Biochemist: How does a binder grip exposed strands that mix backbone hydrogen-bonding groups with greasy and charged side chains? That is the problem posed by this archaeal LTD domain-containing protein.

The target sequence is: MKSSNRVIIGHINHNPHGKDTPDKLNEEYVILENEGDEKISLAGWTLTDETATGARRHVYKFPQAVSLSSREKAYIHTGPGEDSFEEGKPSKWILHWGRHAFIWNNEGDTATLFDTEGNKVDSLQVVTLKAT

The starting minibinder, of 69 residues, is: QEFRRIAISNITLYYYRRGDTVFIRTTSTTATPTATATIVRYFIRILRGYRNRNLTDEELEELRRRLLQ

Structural biologist: Every structure and binding outcome here is predicted, not measured. Each variant is compared with the parent sequence, the best design so far, and substitutions are always in the binder.

Biochemist: What does D20N/I24L do? Loop residue D20 pairs backbones with target L129 and touches K130; I24, in strand 3, pairs with target Q125.

Structural biologist: Predicted binding is essentially unchanged, so the parent stays. Both pairings survive, as main-chain bonds often can. Added contacts, including an N20 hydrogen bond to the target's L129 backbone and L24 packing against Q125, bring no evident benefit.

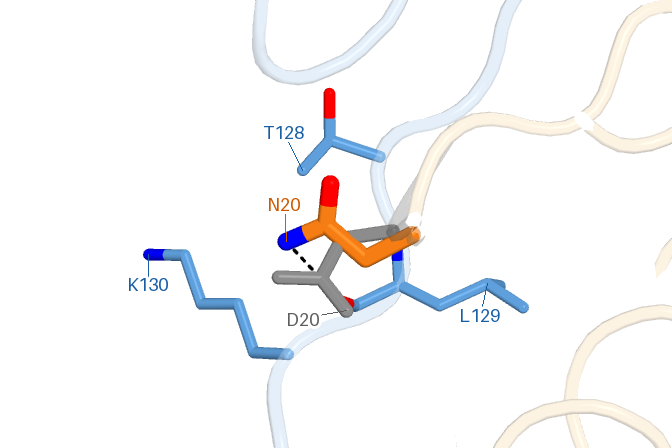
D20N, with the old side chain gray, the new one orange, and target T128, L129 and K130 blue. Throughout, dashed lines are the polar contacts of just the one model drawn; the text goes by what most predictions agree on, which may be fewer bonds.

Biochemist: And D20N/F23P? F23, in strand 3, lies against target H11, I12, L124 and V126.

Structural biologist: It ranks far worse, with no reliable bound arrangement. Since D20N was tolerated before, I suspect proline, which removes both the aromatic ring and a backbone NH useful in a sheet.

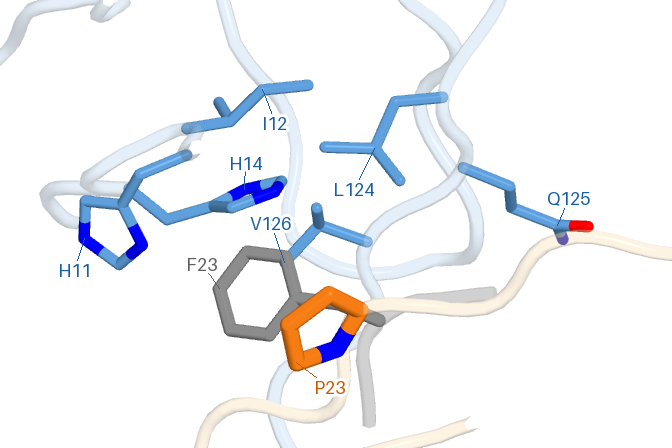
F23P beside target H11, I12, L124 and V126.

Biochemist: What about F23R/L47I, replacing that ring and a helix residue that grazes target L129?

Structural biologist: Predicted binding is reduced. R23 hydrogen-bonds to target H11 and I47 packs against L129, but these probably cannot repay the loss of the ring's broad hydrophobic contact.

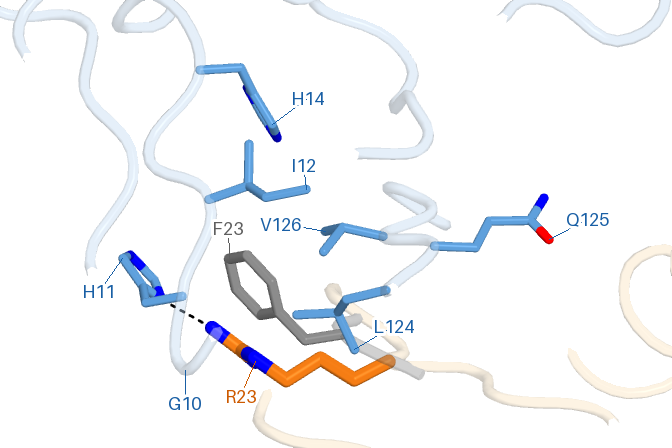
F23R beside target H11, I12, L124 and V126.

Biochemist: How about V22I/R48D? V22, in strand 3, pairs with target V127 and touches L129. Helical R48 also touches L129 and bonds to the target's T128 backbone.

Structural biologist: The modelled interface deteriorates. I22 keeps valine's contacts, whereas D48 loses the hydrogen bond and hardly reaches target L129, making the short aspartate the likelier cause.

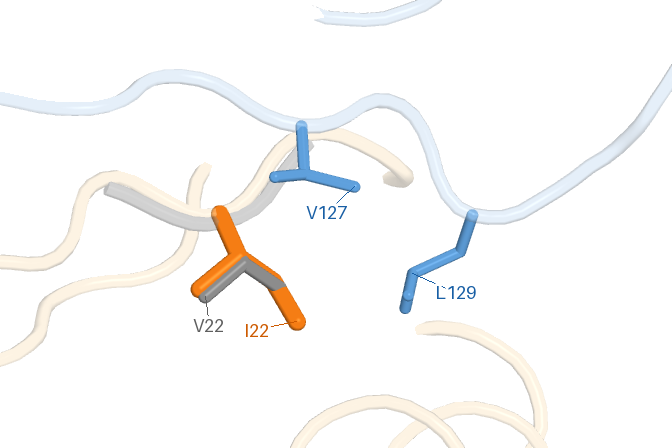
V22I beside target V127 and L129.

Biochemist: And F23V/R25M? Along strand 3 from the ring, R25 forms a salt bridge with target D122, bonds to the I9 backbone and rests on L124.

Structural biologist: It ranks far worse and has no dependable pose. Valine offers less surface and methionine lacks arginine's charge, so either could be responsible.

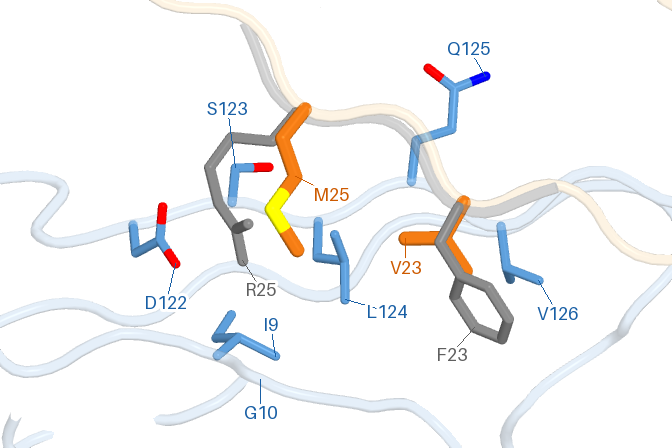
F23V/R25M overlaid on the parent's pose, near target I9, D122, L124 and V126.

Biochemist: What if F23 stays, and R25M/R48K replaces the arginines that bond to the target's backbone?

Structural biologist: Predicted binding is again greatly reduced, with no convincing placement. Lysine preserves the charge at position 48, so suspicion falls on R25M, though it is not isolated.

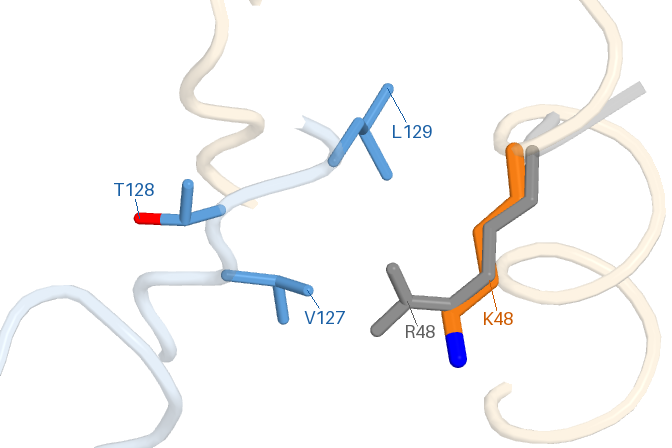
R48K overlaid on the parent's pose, near target V127, T128 and L129.

Biochemist: What of R17F/R25V? Besides the salt-bridging arginine, it changes R17 in strand 2, which just brushes target L129.

Structural biologist: The pair is expected to hurt badly, and the binder's position becomes uncertain. Valine suits strands, but presumably cannot replace R25's polar contacts.

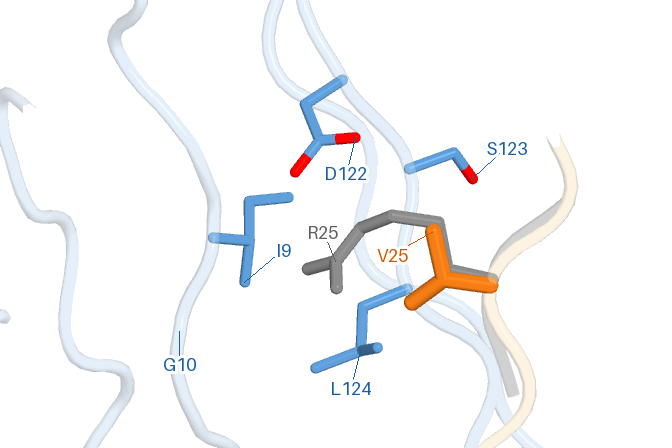
R25V overlaid on the parent's pose, near target I9, D122 and L124.

Biochemist: And R25I/L47I, at the positions facing target D122 and L129?

Structural biologist: This too ranks far worse, without a trustworthy pose. Isoleucine adds bulk over valine, but likely fails for the same lack of charge and hydrogen-bond donors.

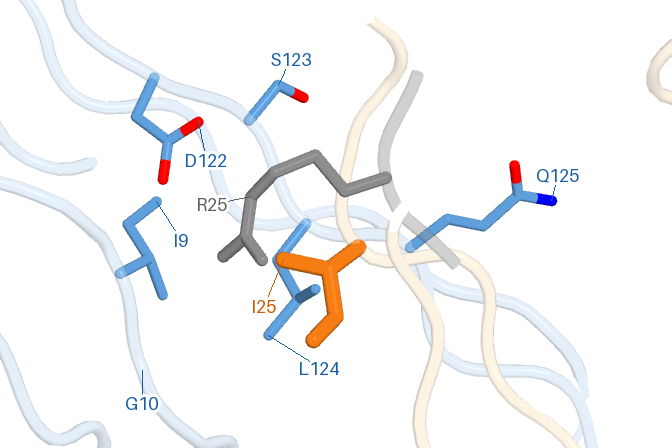
R25I overlaid on the parent's pose, near target I9, D122 and L124.

Biochemist: How does Y16R/I44L fare? Y16, in strand 2, hydrogen-bonds to target H11, and helical I44 touches target V127.

Structural biologist: The modelled interface improves, and this becomes the parent sequence. R16 bonds to the target's G10 backbone, while L44 reaches both V127 and L129. Arginine's reach or leucine's different branching could explain the gain.

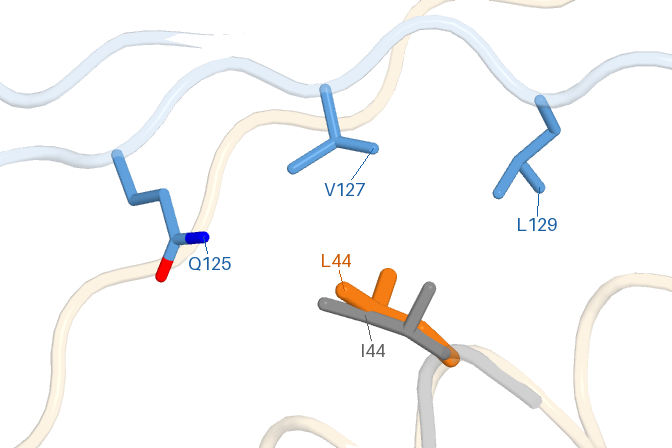
I44L beside target Q125, V127 and L129.

Biochemist: What about V22R/R25Y, where valine rests on target L129 and arginine bridges to D122?

Structural biologist: It is predicted to destabilize the complex severely, leaving no clear pose. Tyrosine cannot make the salt bridge, and R22 may add trouble by placing charge beside hydrophobic residues.

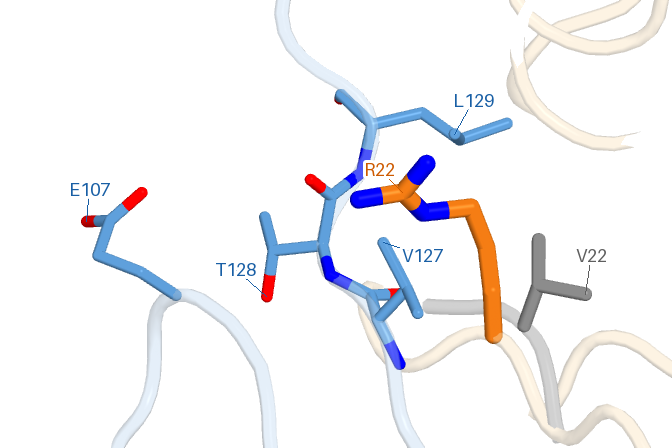
V22R overlaid on the parent's pose, near target E107, V127 and L129.

Biochemist: And R48I/R51W? In this parent R48 packs against target L129, while loop residue R51 has no persistent contact.

Structural biologist: That ranks worse. I48 still touches L129, W51 finds no steady partner, and binder R16 gains a bond to target H11, so the contacts don't explain the decline.

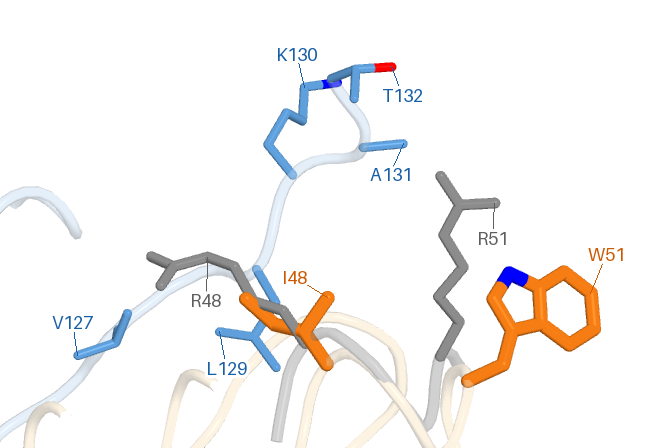
R48I/R51W with target V127, L129, K130 and T132.

Biochemist: What happens with F3M/R25L? Loop residue F3 shares target L124 with the salt-bridging R25.

Structural biologist: Predicted binding is sharply reduced, and no reliable complex emerges. Every variant lacking R25 behaves this way, suggesting its polar contacts are central, although each carries a second substitution.

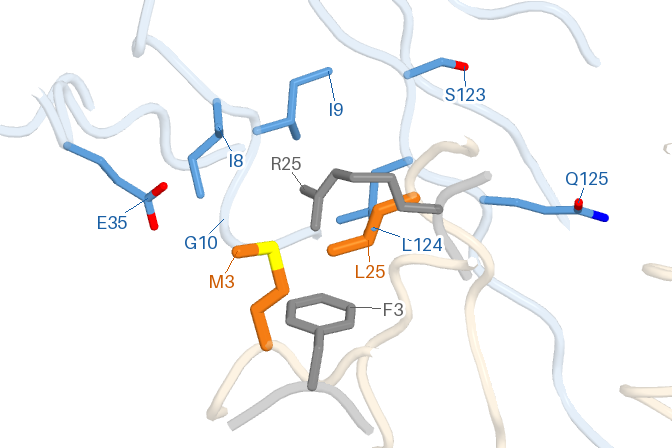
F3M/R25L overlaid on the parent's pose, near target I8, I9 and L124.

Biochemist: And Y42R/G49T? Neither helix position steadily touches the target.

Structural biologist: Predicted binding is improved, and both substitutions join the parent sequence. Neither new residue makes a lasting target contact, though binder R16 gains a bond to target H11. The effect may be indirect; its cause is unclear.

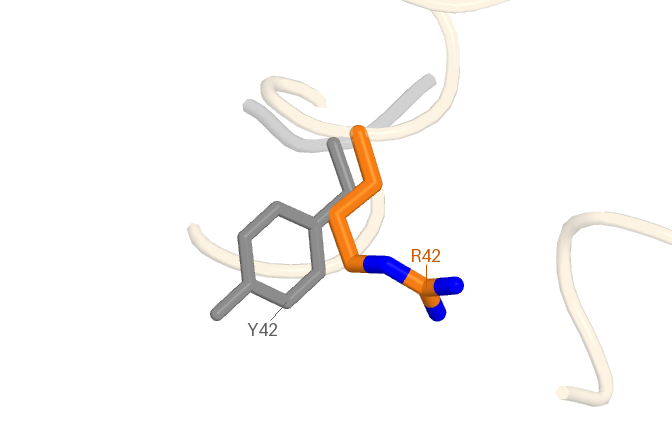
Y42R, with no target residue close enough to draw.

Biochemist: How about I24Y/L44V? I24 pairs backbones with target Q125, and L44 leans on target V127.

Structural biologist: Together they are expected to hurt. Y24 keeps the pairing, adds a hydrogen bond to Q125 and packs against Q125 and V127, but V44 scarcely reaches the target. The lost helix packing may outweigh those additions.

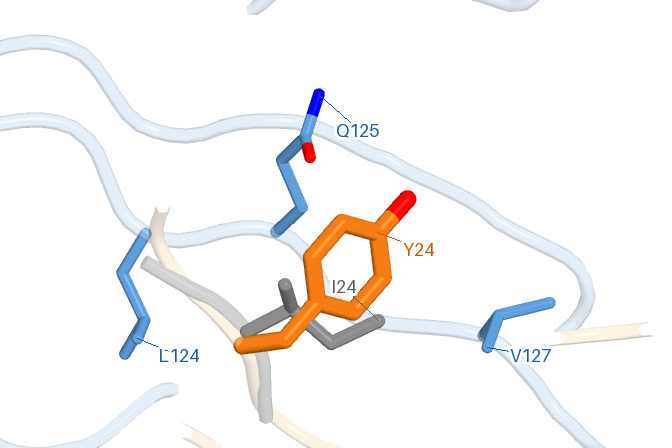
I24Y beside target L124, Q125 and V127.

Biochemist: What does F3T/V40F do? F3 covers target L124, and helical V40 skims target Q125.

Structural biologist: The modelled interface deteriorates greatly. F40 packs against Q125, but T3 loses steady contact. Uncovering hydrophobic L124 may be costly, or the bulky F40 may fit poorly.

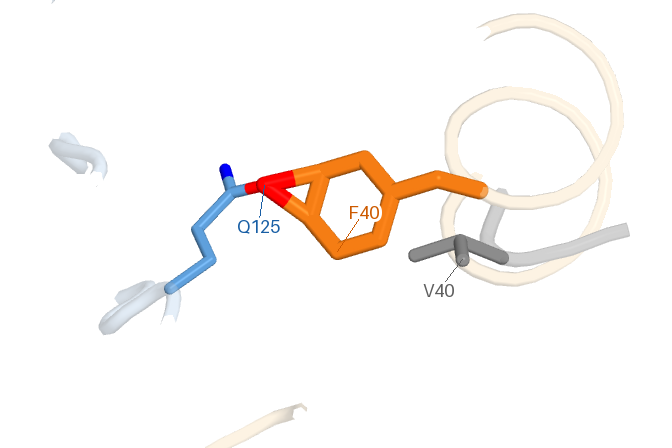
V40F beside target Q125.

Biochemist: And R16N/V22T? R16 bonds to target G10 and H11; V22 pairs with target V127 and touches L129.

Structural biologist: It ranks far worse, with no credible docking. Asparagine may be too short to replace arginine, and threonine brings a hydroxyl to a greasy contact; their effects cannot be separated.

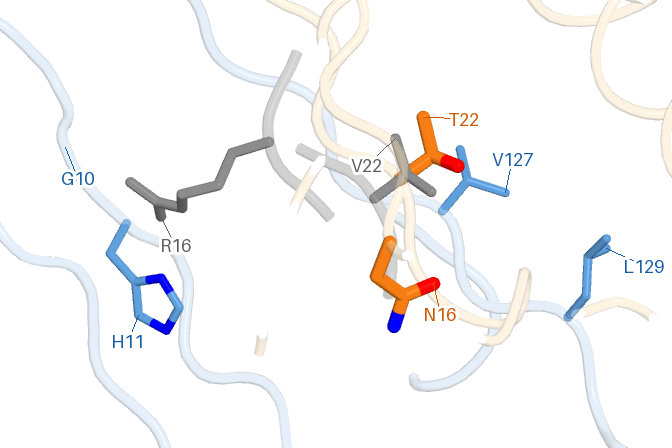
R16N/V22T with target G10, H11, V127 and L129.

Biochemist: Which design comes out best overall?

Structural biologist: The one carrying Y16R/Y42R/I44L/G49T, which ranks far better than the start and has a confidently predicted interface.

Its sequence is: QEFRRIAISNITLYYRRRGDTVFIRTTSTTATPTATATIVRRFLRILRTYRNRNLTDEELEELRRRLLQ

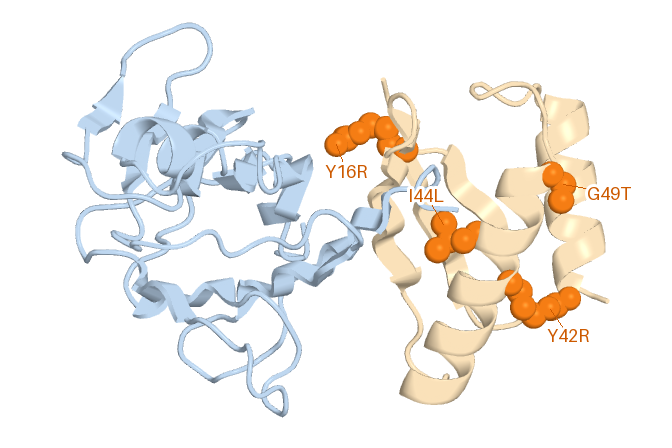
The final complex, with the target pale blue, the binder pale orange and side chains that differ from the start as orange spheres.

Biochemist: So what does this target want from a binder?

Structural biologist: The predictions favor backbone pairing from binder positions 20, 22 and 24 to target L129, V127 and Q125. Around it they favor hydrophobic cover: F23 over target H11, I12, L124 and V126, F3 on target L124, V22 on target L129, and L44 on target V127. Long arginines complete the grip, with R25 reaching target D122 and the I9 backbone, R16 reaching target H11 and the G10 backbone, and R48 lying against target L129. R42 and T49 are worth keeping despite their unclear role.

Because the substitutions come in pairs, individual blame is an inference. Still, the predictions argue against replacing R25, putting proline in the pairing strand, giving up either interface phenylalanine, or shortening positions 16, 44 and 48.